Target, a YdhG-like domain-containing protein from Streptomycetaceae: MDRVQEYIDAIPPGHRPLFDRVSGLILKEFPQVSVALSYGMPTYRVGKRRLYIGVWWHGVSIYGWGTDRDGGFSARHPTLISGKATIRLRSMDMAAVTDDELRALIRAALTA

Starting antibody Fv: VH: EVQLVQSGAEVKKPGASVKVSCKASGYTFTSYPMHWVRQAPGQGLEWIGGIDPGSGNSFYRRKFQGRVTMTADTSTSTVYMELSSLRSEDTAVYYCARSDDDRFIFYYWGQGTLVTVSS VL: DVQVTQSPSSLSASVGDRVTITCRSSESVEEGDIGIYISWYLHKPGKAPQLLIYETSKRASGVPDRFSGSGSGTDFTLTISSLQPEDFATYYCQQFLIAYATFGQGTKVEIK

Here is the predicted structure of the unmutated complex.
């Protein structure tokens, strides 16, 4: 079992649907994306750009390079931002963020 | 004052299980994750895993997956760590420690519980 | 798993000496938004570990000024500016990643 799949298999059931939602949106927008484990979490790479998707105590965290590359996410959801560029999604409130907003974030972060 | 008080020393045979308790006081139990860290004789500190008492969600270091279970009882503010299929290498002092919500800063520690595994 | 490696494994020093301990993460960190969080702990036989430094350079409450932390990227240091009798102990660095913690192997500081 590869290390990414081991990580995914160990995701708590309460967080798995949110992880699959974010991962699915990345794979749909960038079908040729490569996925490997980096910093202990699934990392989605397109060229020199990347997003890190990790599970935290209350949901899914998203990390990436450059806060100006978030498709306006931070401005719309300031309460979901931790630190400089960490987005903390909550599994108990998945509907607080739309798929279109997540797609905008994903495109902004991974497009060269 | 935050206090973490652990159950007493245990002596077990190989193949058995052990369940160590950690009773918390002085703070809102469900607001902070609780972790377990051990030290075998002559060895360094080794993180085993942690649990969020509010949700019951837990994360374990890969080498302990399948042998460790952490649970929380909010009515008694107590976290338990159960380690099964014990080996002599599991002889260690086991500590509970409370972290911040998301950065694993272990400011508060229990007194430690010696678990000895011997035939 | 991400590994952290301390150097040296042990050292001998006298009261009043300056002591420097280093900690290195096995994961290479590109410049950007993912920071490695390093904490430092003191541990004496028969006692619980004691937090000294968190977030790389912040002293925990009640920790004397002689303890300082620094570093960036993958390389971090703990410095004790003037060693005191109560400072003879084993020191651990600890790296945080989402939902996982990793300790270094320890540095034993012994009286010369």
């Amino acid at each position: 079992m590869d290390r990414v799949q081991e990580y995914i298999d160990a995701i708590p059931p309460g967080h798995r649907p949110l992880f699959d939602r974010v991962s699915g949106l990345i794979l749909k927008e960038f079908p040729q994306v490569s996925v490997a484990l980096s910093y202990g979490m699934p990392t989605y790479r397109v060229g020199k750009r990347r997003l890190y998707i990790g599970v935290w105590w209350h949901g899914v965290s998203i990390y990436g390079w450059g806060t100006d590359r978030d498709g306006g996410f931070s401005a719309r959801h300031p309460t979901l931002i931790s630190g400089k560029a960490t987005i903390r999604l909550r599994s108990m409130d998945m509907a607080a963020v739309t798929d279109d907003e997540l797609r905008a974030l994903i495109r902004a972060a991974l497009t060269a | 004052e935050v206090q973490l008080v652990q159950s007493g020393a245990e002596v077990k045979k190989p193949g058995a299980s052990v369940k160590v308790s950690c009773k918390a006081s002085g703070y809102t139990f469900t607001s902070y994750p609780m972790h377990w860290v051990r030290q075998a004789p002559g060895q360094g500190l080794e993180w085993i895993g942690g649990i969020d008492p509010g949700s019951g969600n837990s994360f374990y270091r890969r080498k302990f997956q399948g042998r460790v279970t952490m649970t929380a009882d909010t009515s008694t503010s107590t976290v338990y760590m159960e380690l099964s299929s014990l080996r002599s290498e599991d002889t260690a002092v086991y500590y509970c420690a409370r972290s911040d919500d998301d950065r694993f800063i272990f400011y508060y520690w229990g007194q430690g519980t010696l678990v000895t595994v011997s035939s | 798993d991400v590994q952290v490696t301390q150097s040296p494994s042990s050292l001998s020093a006298s009261v009043g000496d300056r002591v420097t301990i280093t900690c290195r993460s096995s994961e290479s960190v590109e410049e950007g938004d993912i920071g490695i969080y390093i904490s430092w702990y003191l541990h004496k036989p028969g006692k619980a570990p004691q937090l000294l430094i968190y977030e790389t350079s912040k002293r925990a409450s009640g920790v004397p000024d002689r303890f300082s932390g620094s570093g960036s990227g993958t390389d971090f240091t703990l410095t004790i500016s003037s060693l005191q009798p109560e400072d003879f102990a084993t020191y651990y660095c600890q790296q945080f990643l989402i939902a996982y913690a990793t300790f270094g192997q320890g540095t034993k500081v012994e009286i010369k």

Binder residues carry HC (heavy chain) or LC (light chain) and are numbered sequentially along each chain; unlabelled residues are the target's. Every structure and binding verdict here comes from computation, not measurement.

At the starting site, HC Pro33, HC His35, HC Asp52, HC Phe59 and HC Phe104 surround the target's Trp57. The LC loops lie against Tyr39, Met41, Tyr52, Trp56 and Tyr63, while salt bridges reach Glu6, Arg50 and Arg88. Each mutant is made from, and compared with, the baseline: the best design so far.

Q: How does HC Gly50→Asp fare against the starting baseline?

A: It is predicted to fare worse. This CDR-H2 glycine only grazes Trp57, and the mutant cannot be placed reliably on the target. There may be little room for a charged side chain beside that ring.

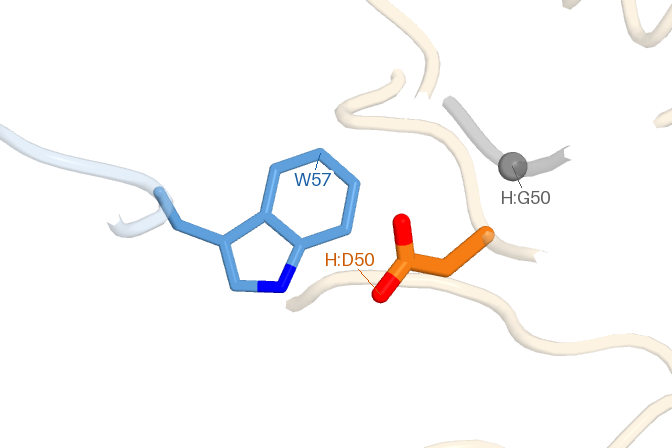
HC Gly50→Asp beside Trp57, with the old residue gray, the new one orange and the target blue. Throughout, dashed lines are the polar contacts of just the one model drawn; the discussion ignores those that don't recur across predictions.

Q: Would LC Ile98→Trp hurt binding?

A: No, little effect is predicted. In CDR-L3, isoleucine rests against Met41, Trp56 and Tyr63. Tryptophan trades Trp56 for Gly40, Val55 and a hydrogen bond to the Tyr39 backbone. The exchange seems to even out, and isoleucine stays.

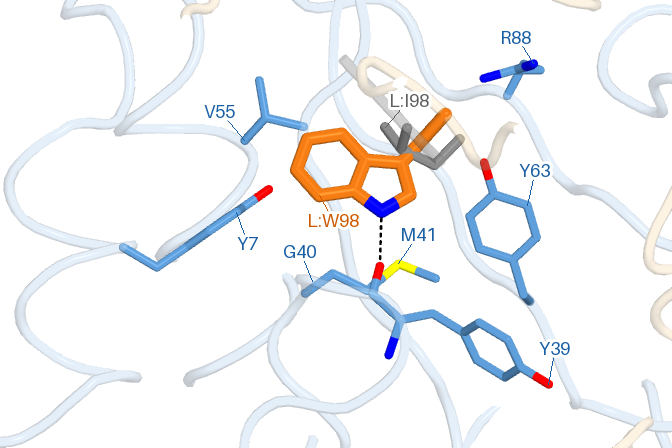
LC Ile98→Trp among Tyr39, Gly40, Met41, Val55 and Tyr63.

Q: Does LC Glu27→Arg/LC Val29→Leu reduce binding?

A: Yes, predicted binding falls. In CDR-L1, the glutamate lies against Tyr39, while the valine has no consistent target contact. The mutant has no dependable pose, and neither swap can be blamed alone.

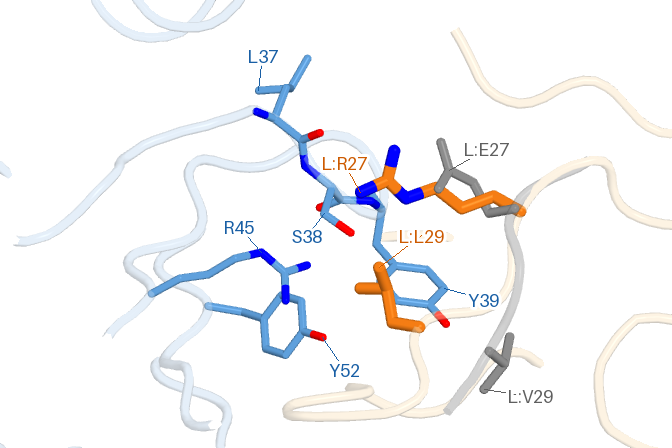
LC Glu27→Arg/LC Val29→Leu laid onto the baseline pose, near Ser38, Tyr39 and Arg45.

Q: Does the HC Asp102→Gln mutant bind less well than the baseline?

A: No, it is expected to bind about as well. The CDR-H3 aspartate forms a salt bridge with Arg88. Neutral glutamine still leans on Arg88 and hydrogen-bonds to it and Ser82, which may compensate. The baseline is unchanged.

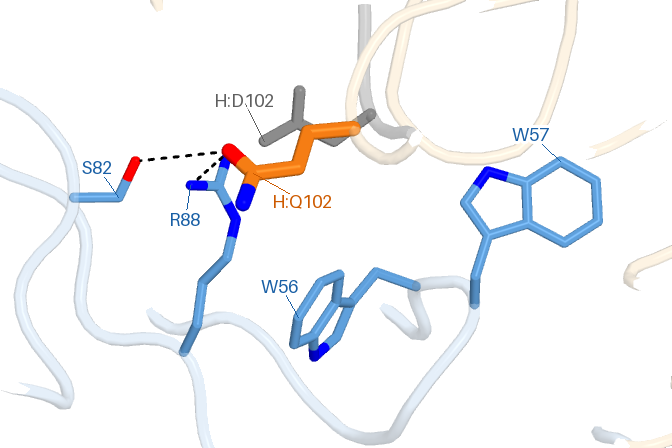
HC Asp102→Gln with Ser82 and Arg88.

Q: How does HC Asp52→Ser compare with the baseline?

A: Its computed binding is worse. The CDR-H2 aspartate sits against Trp57, and with serine no clear docking emerges. The shorter side chain may support that ring less well.

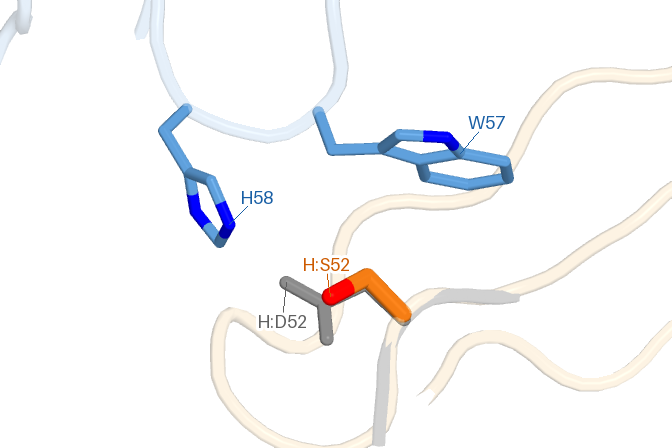
HC Asp52→Ser laid onto the baseline pose, beside Trp57 and His58.

Q: Would HC Asn57→Asp hurt the binder's grip?

A: Yes, it is predicted to hurt. This CDR-H2 asparagine touches Pro12 and hydrogen-bonds to His15; the mutant's placement is uncertain. Aspartate has a similar shape, so its charge or the missing amide donor may be responsible.

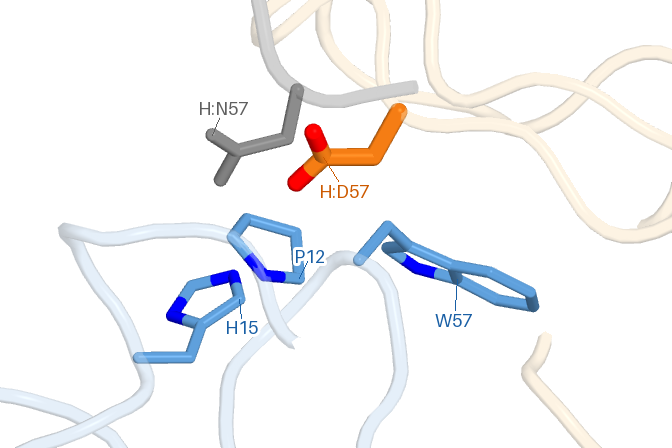
HC Asn57→Asp near Pro12, His15 and Trp57.

Q: Does LC Ile36→Thr/LC Ile98→Val reduce binding?

A: Yes, modelled binding drops. LC Ile36 meets Tyr39, and LC Ile98 meets Met41, Trp56 and Tyr63. Both swaps remove hydrophobic bulk, but the mutant yields no trustworthy pose and their effects cannot be separated.

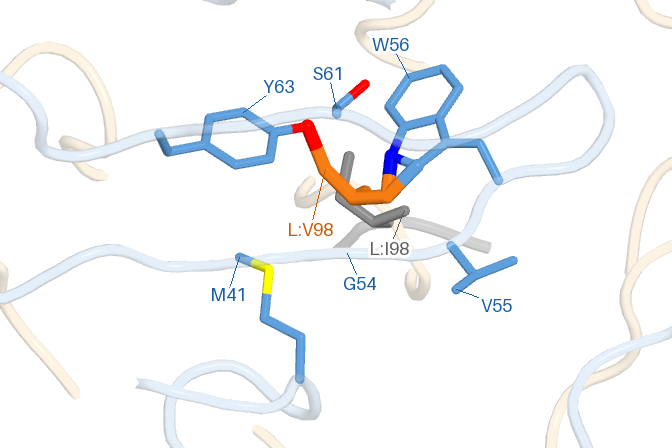
The LC Ile98→Val swap with Met41, Trp56 and Tyr63.

Q: Does the LC Gly32→Trp mutant bind less well?

A: No, about equally well, by prediction. The CDR-L1 glycine brushes Trp65, and tryptophan finds no lasting partner. The extra bulk apparently adds nothing, and glycine stays.

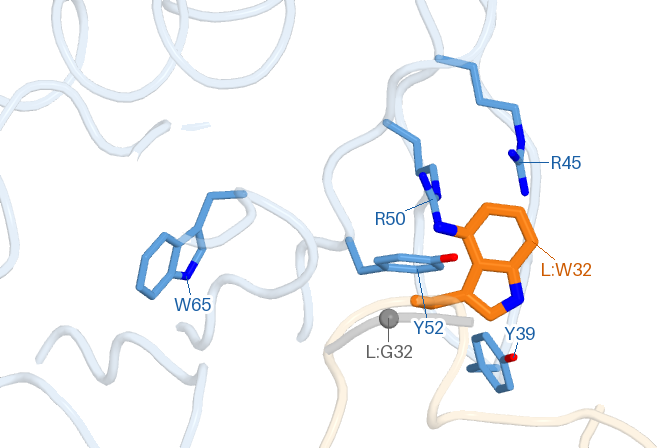
LC Gly32→Trp with Tyr39, Arg50 and Trp65.

Q: How does HC Asp101→Glu/LC Ile98→Gly fare?

A: It is predicted to fare far better and becomes the baseline. In CDR-H3, glutamate keeps aspartate's hydrogen bond to His58, adding packing there and a backbone hydrogen bond with Arg88. Glycine gives up isoleucine's packing but hydrogen-bonds through its backbone to Tyr63.

Elsewhere, LC Tyr37 reaches Lys84, LC Leu97 reaches Tyr63, and LC Ala99 bonds backbone to backbone with Val55, while HC Phe59 leaves Trp56. Glycine may let CDR-L3 settle closer, but the credit belongs to the pair.

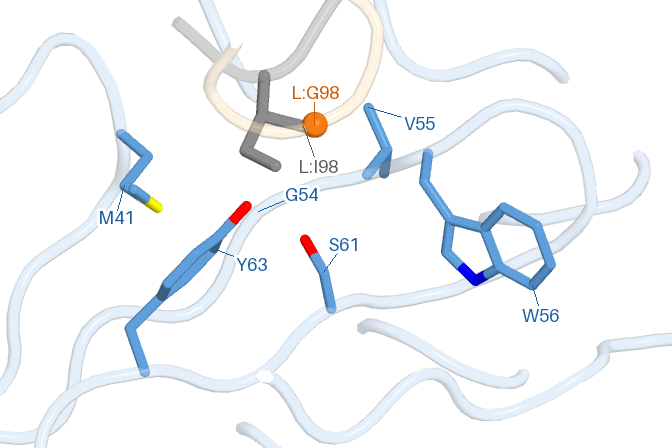
The LC Ile98→Gly swap with Met41, Val55, Trp56 and Tyr63.

Q: Would LC Leu97→Trp hurt binding?

A: Yes, it is predicted to hurt badly. Leucine nestles against Tyr39, Met41 and Tyr63. Tryptophan keeps the first two and engages Gly40, but loses Tyr63. The binder shifts, breaking the backbone bonds of LC Gly98 and LC Ala99 and parting LC Tyr37 from Lys84. The ring seems too bulky here.

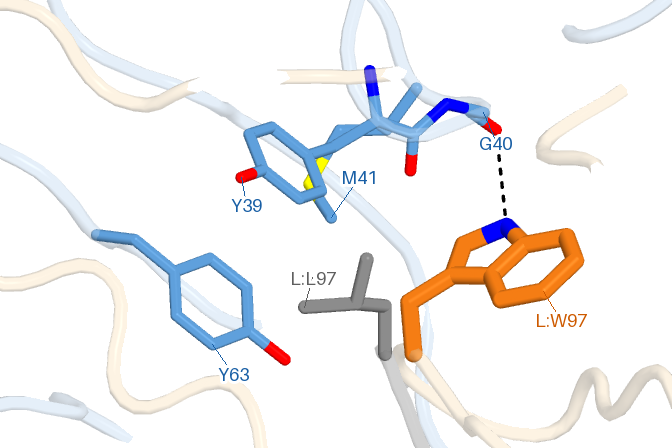
LC Leu97→Trp among Tyr39, Gly40, Met41 and Tyr63.

Q: Does LC Glu31→Trp reduce binding?

A: Yes, computed binding falls sharply. The CDR-L1 glutamate skims Arg50; tryptophan merely skims Tyr39 and Tyr52, and LC Tyr37 loses Lys84. Removing an acid near Arg50 may matter, but such faint contacts hardly explain so large a drop.

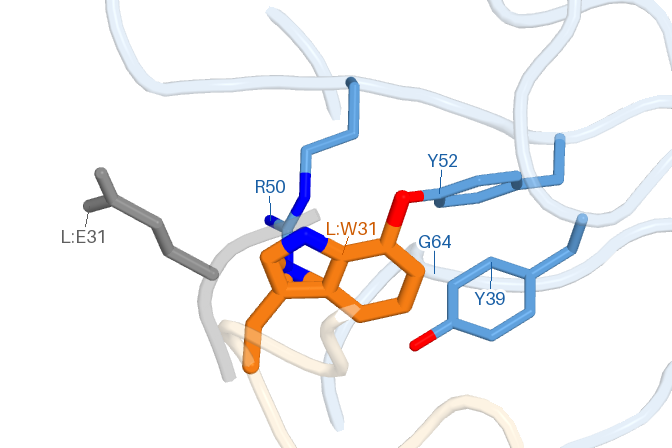
LC Glu31→Trp, with the old binder laid onto the new pose, near Tyr39, Arg50 and Tyr52.

Q: Does the LC Ile36→Val mutant bind less well?

A: Yes, far less well, by prediction. The CDR-L1 isoleucine presses on Tyr39, which valine, one carbon smaller, scarcely reaches. LC Glu27 gains a hydrogen bond to Ser38, but LC Tyr37 loses Lys84. Isoleucine's reach may help seat the loop, consistent with the earlier double mutant carrying threonine here.

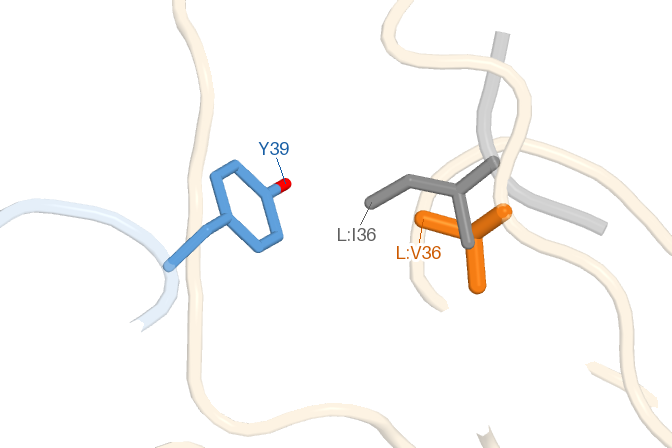
LC Ile36→Val beside Tyr39.

Q: How does HC Ser58→Thr fare against the baseline?

A: It is expected to bind better and is carried forward. The CDR-H2 serine has no regular contact, and threonine only brushes Pro12, while HC Asp102 loses its salt bridge with Arg88. These contacts do not explain the gain.

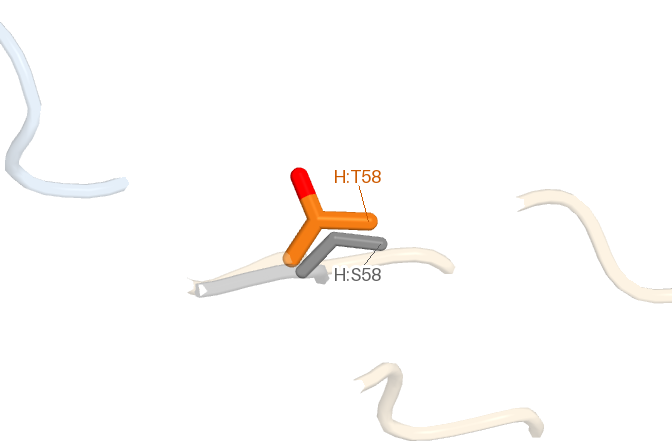
HC Ser58→Thr, with no target residue close enough to draw.

Q: Would HC Thr58→Met hurt binding?

A: Yes, a large loss is predicted. Both residues just graze Pro12. HC Asn57 gains a hydrogen bond to His15, while LC Tyr100 comes off Tyr7. The cause is unclear, though threonine's short, branched shape may suit the local backbone better than serine or methionine does.

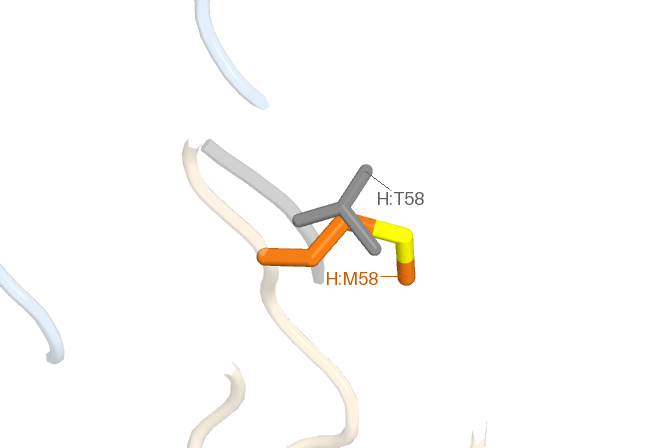
HC Thr58→Met, with no target residue near enough to show.

Q: Does HC Glu101→Arg reduce binding?

A: Yes, modelled binding drops steeply. In this baseline, glutamate bonds with His58 and Arg88 and forms a salt bridge with Arg90. Arginine loses these and puts positive charge near Arg90, so repulsion is a likely cause. Other contacts rearrange too: HC Asp102 pairs with Arg90, while LC Asp1 leaves Arg3 and LC Tyr100 leaves Tyr7.

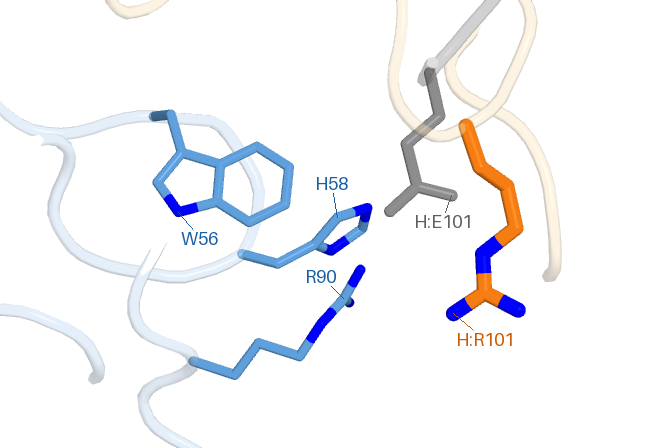
HC Glu101→Arg with Trp56, His58 and Arg90.

Q: Does the HC Phe104→Asp mutant bind less well?

A: No, it is predicted to bind better, and the swap is kept. In this baseline, the CDR-H3 phenylalanine lies against Arg88. Aspartate forms a salt bridge instead, plausibly a better match for that positive charge. LC Ile36 also moves from Tyr39 to Tyr63.

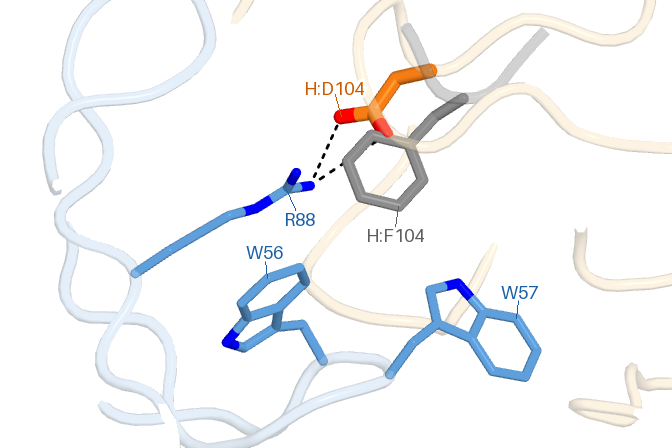
HC Phe104→Asp with Trp56, Trp57 and Arg88.

The best design carries HC Ser58→Thr/HC Asp101→Glu/HC Phe104→Asp/LC Ile98→Gly. Its interface is confidently modelled, and its predicted binding is far better than the start's.

Final sequence: VH: EVQLVQSGAEVKKPGASVKVSCKASGYTFTSYPMHWVRQAPGQGLEWIGGIDPGSGNTFYRRKFQGRVTMTADTSTSTVYMELSSLRSEDTAVYYCARSDEDRDIFYYWGQGTLVTVSS VL: DVQVTQSPSSLSASVGDRVTITCRSSESVEEGDIGIYISWYLHKPGKAPQLLIYETSKRASGVPDRFSGSGSGTDFTLTISSLQPEDFATYYCQQFLGAYATFGQGTKVEIK

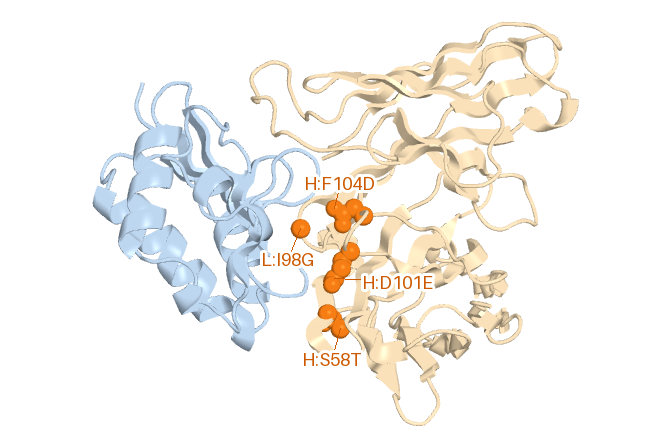
The final complex, with the target pale blue, the binder pale orange and side chains that differ from the start as orange spheres.

The predictions favor a binder that fits closely around the target's aromatic residues. HC Pro33, HC His35, HC Asp52 and HC Phe59 enclose Trp57, with tiny HC Gly50 nearby and neutral HC Asn57 against Pro12. Around Tyr39, Met41 and Tyr63, they favor medium-sized aliphatic side chains: LC Ile34, LC Ile36 and LC Leu97.

Facing His58, Arg88 and Arg90, they favor the acids HC Glu101 and HC Asp104. LC Gly98 and LC Ala99 supply backbone hydrogen bonds, although the glycine's benefit is seen only together with HC Glu101. Threonine is preferred at HC 58, for unclear reasons.

The same predictions argue against positive charge at HC 101, tryptophan at LC 31 or LC 97, a smaller side chain at LC 36 or HC 52, methionine at HC 58, and aspartate at HC 50 or HC 57.